User: The target is a YbjN domain-containing protein from Caldilinea sp.

Target sequence: MTSELYPSQVAANAMAQALFEKLQAATWPAMPKIRSDWSYDFGIATYMVRGSSDNQRVATAIVLVYMVGPDGERKDLIGFWVDGYANGDVTIRYQYRSAGLPLRAIHVRLFDAEPEEVERIALDDVGSLVDNVIGTVRMFFEDQDKVTR

Starting binder sequence: SEAFKKMLAEYFLDLVKEQGEEYRAPADEIYKNAKDAKEMLKMIKDFVKKNKLSIDLGEVLDEL

This is the structural model for those sequences.
């Protein structure tokens, strides 16, 4: 059954879609030597949650980056939650799922913004996040190759 | 997939914790004790229903 969407649910879905597209379009580092025959893959799914409080998250979209082996085996690399809040804000929380690093987040302030401004802000913040994530993954794989020499 | 379901379960556990301080330890126990994401989501559903929490788990749990 489809529910009426809050503006923050629409914004969270749009931002998650932008994130998903930028991750796919980005240039990813070469796989480490121990996974040289593996490839990157990407997934997105949207979930609706109807909260009862002003500060409760009312939507999430999940974006995954994972590695796929030659036999179809999957290993999580990065998970993102793109959370819409009842007050109109969006938070992107993310974690490098296989590296044991702490959960990180960026906050996107969308209240009072015009739709075109929302799109512009989302593109800038998402673009910077993608660059940071790819740089971090590059460091992980370079460090792994040094250990396995 | 298991990865999506696990992240969804973690999202709902965060919502449970936001409902009140008394729910934090039980939410952590669910995370610790569930054998997979499907069981974790089911345990969350049962906990939300038992405690009458204001969380709509809807379509997601119909797939369990």
């Amino acid at each position: 059954m489809t529910s009426e969407l809050y503006p923050s649910q629409v914004a969270a879905n749009a931002m998650a879609q932008a994130l998903f597209e930028k991750l796919q379009a980005a240039t990813w580092p070469a796989m480490p030597k121990i996974r040289s025959d593996w490839s990157y893959d990407f997934g997105i799914a949207t979930y609706m949650v109807r909260g009862s409080s002003d500060n409760q998250r009312v939507a999430t979209a999940i974006v995954l980056v994972y590695m796929v082996g030659p036999d179809g085996e999957r290993k999580d690399l990065i998970g993102f939650w793109v959370d819409g809040y009842a007050n109109g804000d969006v938070t992107i929380r993310y974690q490098y799922r296989s590296a044991g690093l702490p959960l990180r987040a960026i906050h996107v302030r969308l209240f009072d913004a015009e739709p075109e401004e929302v799109e512009r802000i989302a593109l800038d913040d998402v673009g910077s996040l993608v660059d940071n994530v790819i740089g971090t993954v590059r460091m992980f794989f370079e460090d792994q190759d040094k250990v396995t020499r | 997939s298991e990865a999506f379901k696990k992240m969804l379960a973690e999202y709902f556990l965060d919502l449970v914790k936001e409902q009140g301080e008394e729910y934090r330890a039980p939410a952590d126990e669910i995370y610790k004790n569930a054998k997979d994401a499907k069981e974790m989501l089911k345990m969350i559903k049962d906990f939300v229903k038992k405690n009458k929490l204001s969380i709509d788990l809807g379509e997601v749990l119909d797939e369990l």

Expert: Every structure and outcome here comes from computation, and none from measurement.

User: Is binding to the target preserved in the F12W variant?

Expert: No, it's predicted to be reduced. F12, in the binder's first helix, rests against target V49, whereas W12 finds no lasting contact. The binder's L64 gains contacts with target F20 and I44, but the design still falls behind. The larger indole ring may fit poorly beside V49. The starting design remains the incumbent, the best so far.

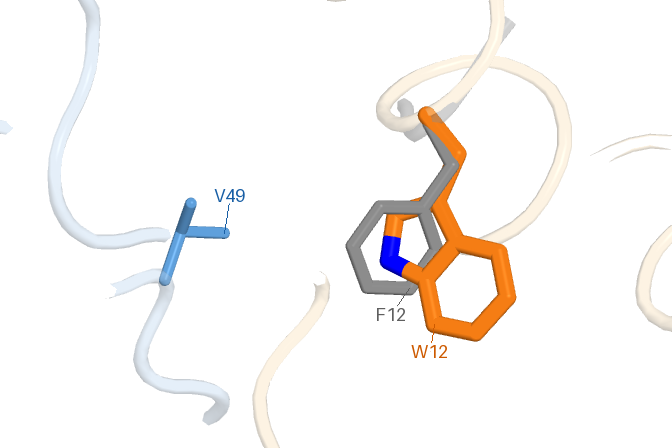
F12W beside target V49, with the old side chain in gray, the new one in orange and target residues in blue. Only one of the repeated predictions is pictured each time, with dashes for its possible hydrogen bonds; some don't hold up in repeat predictions, and the text doesn't count them.

User: What's the verdict on F12V?

Expert: Favourable: predicted binding improves. Valine only grazes target V49, but V60, in the binder's fourth helix, now settles against that residue. Binder D14 loses its salt bridge to target R93. A plausible reading is that removing the ring lets the fourth helix close in on V49. This variant becomes the incumbent.

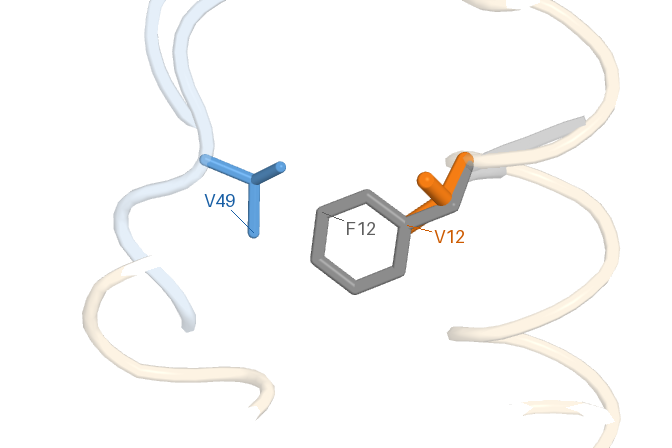
F12V beside target V49.

User: True or false: compared with the incumbent, V12Y changes binding to the target very little.

Expert: False; modelled binding deteriorates. Tyrosine restores the fuller contact with target V49 that valine gives up, so more contact from this position is not necessarily useful. Phenylalanine, tryptophan and tyrosine all trail valine, which suggests that an aromatic ring crowds this spot. V12 stays.

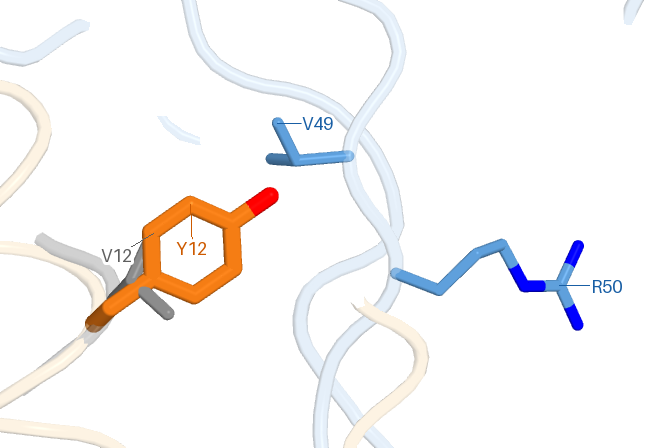
V12Y with target V49 and R50.

User: Does binding hold up in the V60N variant?

Expert: No, it's predicted to fall sharply. In the incumbent, binder V60 makes a hydrophobic contact with target V49. The variant cannot be placed reliably on the target, so its new contacts are unknown. Asparagine's amide needs hydrogen-bond partners, and a valine side chain offers none, which may explain the loss.

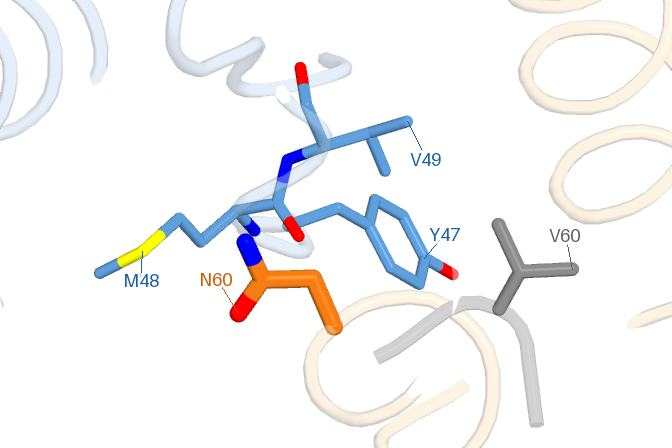
V60N overlaid on the incumbent's pose, with target Y47, M48 and V49.

User: What's the verdict on E59Y?

Expert: Strongly unfavourable, with much weaker predicted binding. E59, in the binder's fourth helix, lies against target Y47 and M48 and hydrogen-bonds to the M48 backbone. With tyrosine, no dependable complex emerges. A flexible glutamate can reach the backbone of a target strand, and a rigid ring probably cannot do so from the same place.

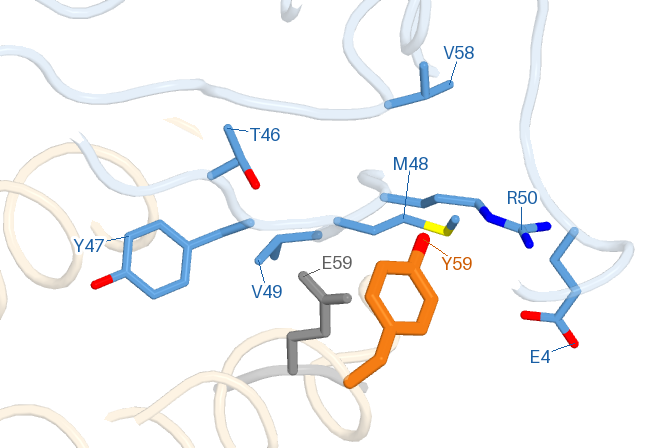
E59Y overlaid on the incumbent's pose, near target Y47, M48 and V49.

User: True or false: D14Q makes little difference to the incumbent's binding.

Expert: False; computed binding deteriorates greatly. D14, on the binder's first helix, forms a salt bridge with target R57, and the variant's position on the target is uncertain. Glutamine can hydrogen-bond, but it is longer and uncharged. The likely lesson is that this arginine-rich patch suits a carboxylate.

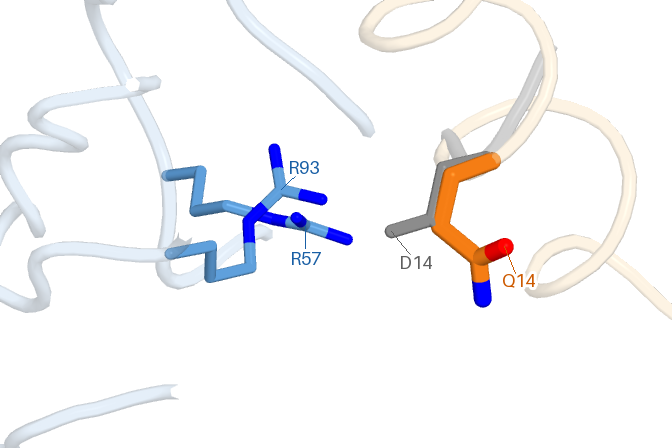
D14Q overlaid on the incumbent's pose, with target R57 and R93.

User: Is binding preserved with M7I?

Expert: No, a large drop is predicted. Binder M7 nestles among target I62, L64, G79, F80 and W81, with a backbone hydrogen bond to W81. The isoleucine variant has no trustworthy placement. Both residues are hydrophobic, so shape is the probable issue: methionine is slender and can bend along the strands, while isoleucine branches close to the backbone.

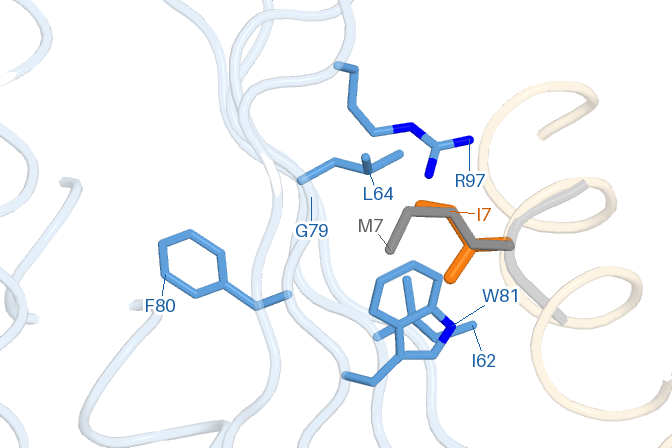
M7I overlaid on the incumbent's pose, among target I62, L64, G79, F80 and W81.

User: And the verdict on D56W?

Expert: Unfavourable, with far weaker binding expected. D56 sits in a binder loop, where its backbone hydrogen-bonds to the backbone of target R50. The variant does not settle into a convincing complex. Tryptophan has the same backbone groups, so that contact alone doesn't explain the result. Aspartate may help shape the loop, or its charge may suit the nearby arginine.

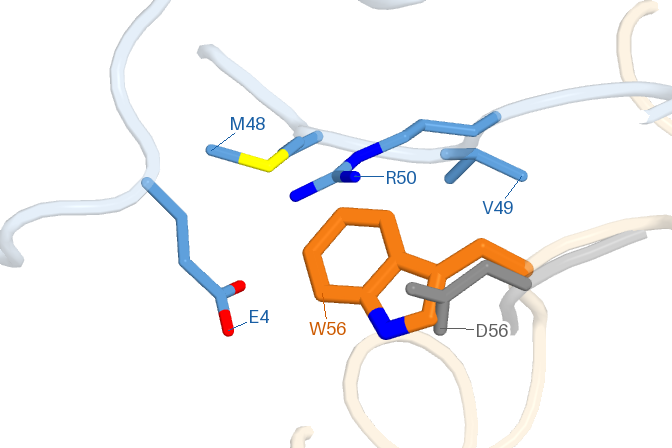
D56W overlaid on the incumbent's pose, near target M48, V49 and R50.

User: True or false: M7R+L15Y+D56M leaves binding much as it is in the incumbent.

Expert: False; predicted binding is far worse, and the binder's placement is unresolved. M7R brings a charge to the hydrophobic patch around target I62 and W81. L15Y enlarges a first-helix residue that leans on target R57, and D56M removes the loop's aspartate beside target R50. Any of these could hurt, and their effects cannot be separated.

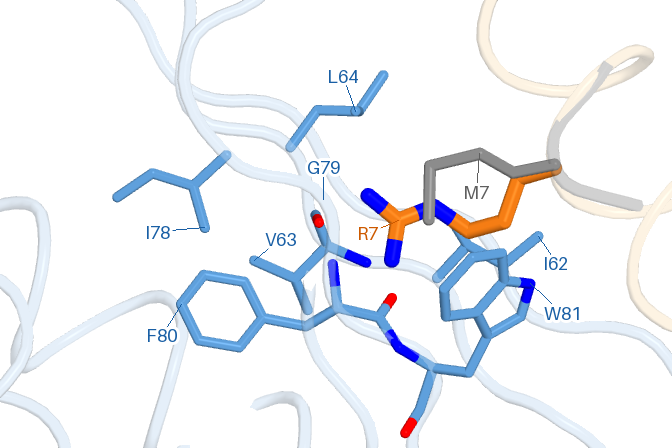
M7R overlaid on the incumbent's pose, among target I62, L64, F80 and W81.

User: Is binding to the target preserved in the E10D variant?

Expert: No, it's greatly reduced in the prediction. Binder E10 runs alongside target W81 and forms a salt bridge with target R97. With aspartate, the complex is too uncertain to read contacts from. The charge is unchanged, so the missing methylene may cost the reach needed to serve both partners. Aspartate is also less favourable in a helix.

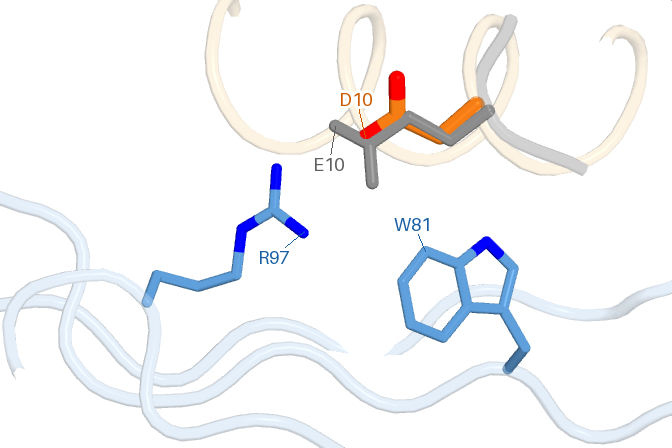
E10D overlaid on the incumbent's pose, with target W81 and R97.

User: What's the verdict on Y11D+S54R+D56E?

Expert: Very unfavourable: modelled binding is much weaker, with no reliable arrangement of the chains. Binder Y11 contacts target V49, R57, T60, W81 and D83, and hydrogen-bonds to the backbone of target V49 and A59. Aspartate is unlikely to fill that space and could repel D83. However, binder loop residues S54 and D56, which pair backbone to backbone with target S52 and R50, change too, so no single mutation takes the blame.

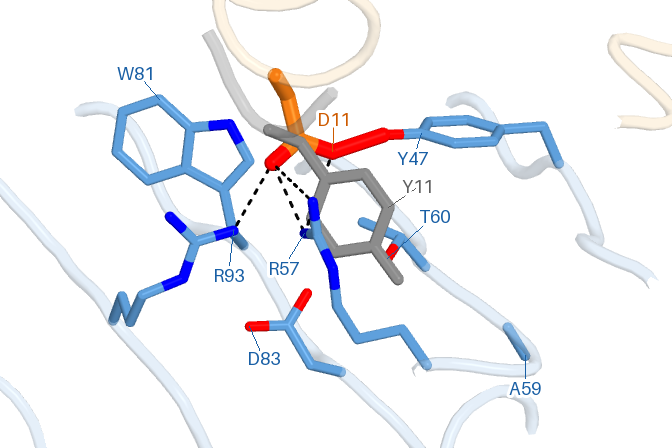
Y11D with target R57, A59, T60, W81 and D83.

User: True or false: against the incumbent, K6W+M7H+E10F changes binding very little.

Expert: False; binding is expected to deteriorate badly, and the variant finds no clear seat on the target. All three mutations lie in the binder's first helix. K6 only brushes target R97, but M7H puts a polar ring at the hydrophobic patch by target W81, and E10F removes the charge that pairs with R97. Those two are plausible causes, though neither is tested alone.

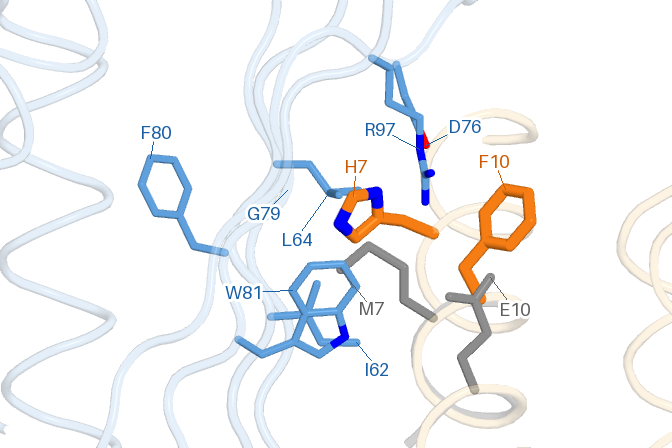
M7H and E10F near target I62, L64, W81 and R97.

User: Does the V60S variant preserve binding?

Expert: No, predicted binding drops steeply, and the binding geometry is left in doubt. Serine is small and polar, and would offer target V49 little of the hydrophobic surface that binder V60 provides. Together with V60N, this suggests that the position needs a nonpolar side chain.

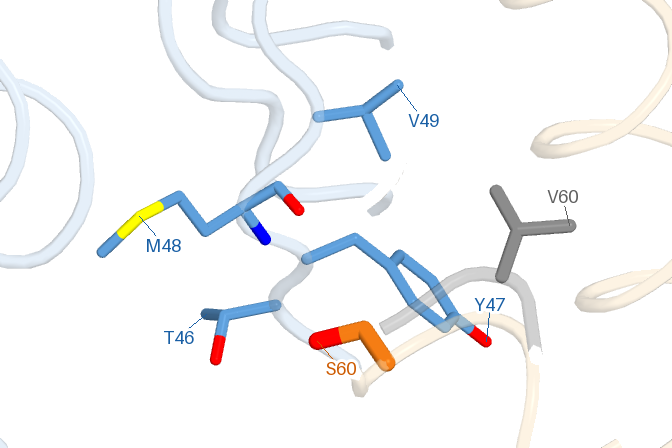
V60S overlaid on the incumbent's pose, with target Y47, M48 and V49.

User: What's the verdict on A3E+F4L+E18M?

Expert: Unfavourable, with a large predicted loss and no well-defined complex. Along the binder's first helix, A3 lightly touches target L64 and D76, F4 covers target G43, I44, A45, I62 and L64, and E18 forms a salt bridge with target R57. E3 might repel D76, leucine reshapes the hydrophobic contact, and methionine cannot form the salt bridge. Which matters most is unknown.

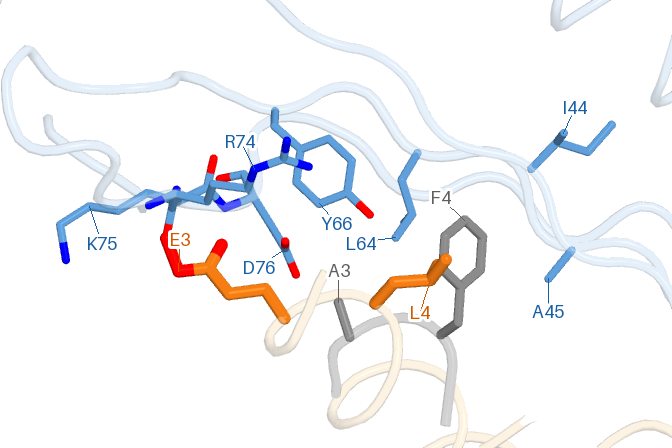
F4L and A3E near target I44, A45, L64 and D76.

User: True or false: D56H has little effect on the incumbent's binding.

Expert: False; computed binding is far weaker. The backbone link from binder D56 to target R50 could in principle survive, yet the variant cannot be positioned with confidence. As with tryptophan, the old contact doesn't explain this. Losing aspartate's charge or its influence on the loop would fit both results.

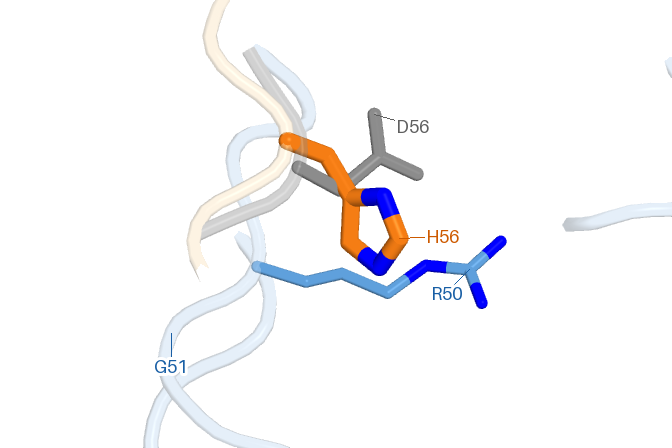
D56H overlaid on the incumbent's pose, beside target R50 and G51.

User: Is binding preserved in I55V+D56N+E63D?

Expert: No, it's predicted to be much reduced. In the binder loop, I55 skims target V49, R50 and G51, while V55 keeps no consistent contact. N56 lacks the backbone hydrogen bond to R50 and only grazes V49 and R50. In the binder's fourth helix, D63 loses the contact E63 makes with target Y47, and the unchanged V60 comes off V49. These conservative mutations together appear to loosen this whole side of the interface, though none can be singled out.

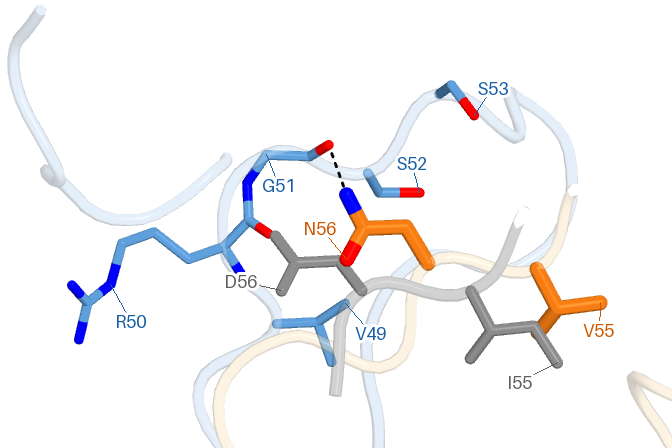
D56N and I55V near target V49, R50, G51 and S52.

User: What's the verdict on F4W+D14E+E59L?

Expert: Heavily unfavourable: predicted binding is far weaker, and no credible pose emerges. F4W adds bulk against the target surface around A45 and I62. D14E keeps the charge facing target R57 but lengthens the side chain. E59L removes the carboxylate that probably supplies the hydrogen bond to the target's M48 backbone. The result cannot be pinned on any one of them.

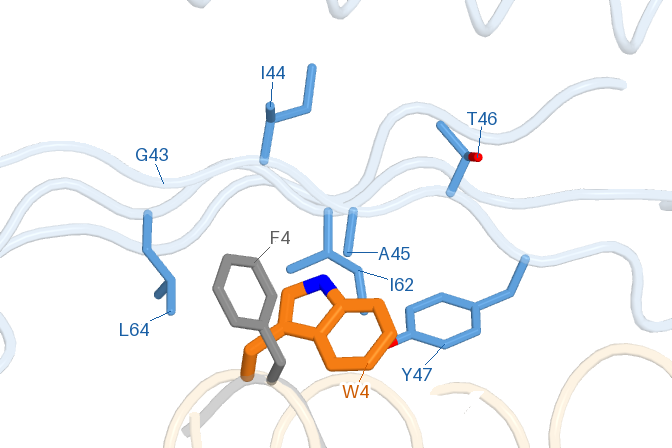
F4W overlaid on the incumbent's pose, near target G43, I44, A45, I62 and L64.

User: True or false: compared with the incumbent, Y11H hardly changes binding.

Expert: False; modelled binding deteriorates severely, and the variant's placement is unreliable. Histidine is aromatic and can hydrogen-bond, but it is shorter than tyrosine. It probably cannot both fill the space between target V49, R57 and W81 and reach the backbone of target V49 and A59. This single mutation shows how much the prediction depends on binder Y11.

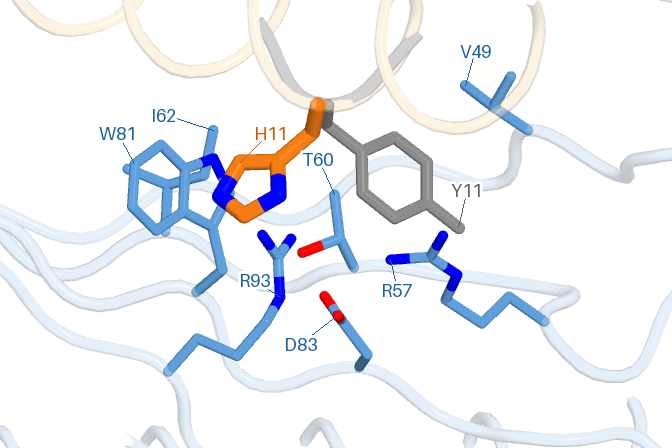
Y11H overlaid on the incumbent's pose, among target V49, R57, T60, W81 and D83.

User: Is binding to the target preserved in the S1D+F4I+V16I variant?

Expert: Preserved and improved, according to the prediction. At the binder's N-terminus, S1 has no regular partner, whereas D1 forms a salt bridge with target R74. I4 keeps F4's contacts with target G43, A45 and I62, gives up I44 and L64, and gains Y47. Binder M7 also loses touch with target L64. Binder position 16 stays off the interface with either residue. The new charge pair and the shifted hydrophobic contact could both help, but neither is isolated. This variant becomes the incumbent.

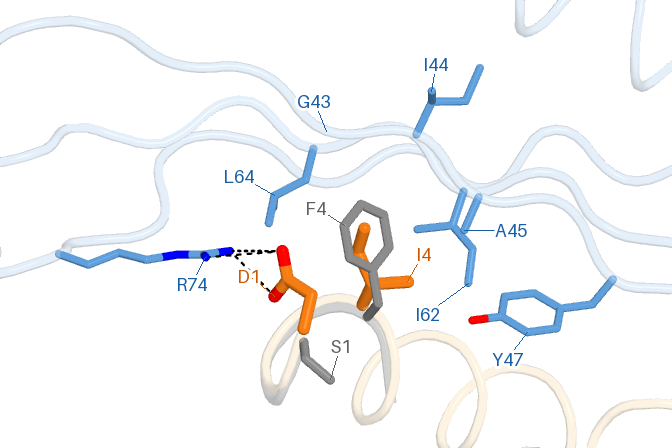
F4I and S1D with target G43, A45, Y47, I62 and R74.

User: Which design comes out best overall?

Expert: That variant, which carries S1D+F4I+F12V+V16I relative to the start. Its predicted binding is far better than the starting design's, and its interface is modelled with confidence. In it, binder D14 pairs with both target R57 and R93, and binder Q19 hydrogen-bonds to target S52.

Final binder sequence: DEAIKKMLAEYVLDLIKEQGEEYRAPADEIYKNAKDAKEMLKMIKDFVKKNKLSIDLGEVLDEL

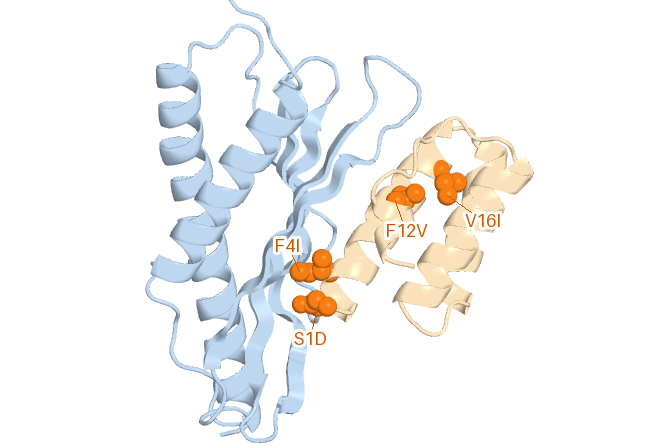
The whole final complex, with the target in pale blue, the binder in pale orange and side chains that differ from the start as orange spheres.

User: What does this target want from a binder?

Expert: The predictions favor a first helix that lays well-fitted side chains across the target's strands. That means a flexible methionine at binder position 7, by target I62 and W81, and a tyrosine at 11 that reaches the target backbone. I4 and L8 extend the hydrophobic contact to target Y47. Position 12 does best with a small valine, apparently leaving room for the binder's nonpolar V60 to meet target V49.

Around this core, they favor acidic residues facing the target's arginines: E10 for R97, D14 for R57 and R93, E18 for R57, and D1 for R74. Single mutations support E10 and D14, while the case for E18 and D1 rests on contacts and combined changes. The binder's loop and fourth helix hold the target stretch from Y47 to S52 through backbone pairing at S54 and D56, the hydrogen bond from E59, and E63's contact with Y47.

The predictions disfavor aromatic rings at binder positions 12, 56 and 59, polar residues at 60, and loss of the charge at 14. Even mild-looking mutations such as M7I and E10D fare badly, so length and shape seem to matter here as much as charge or hydrophobicity.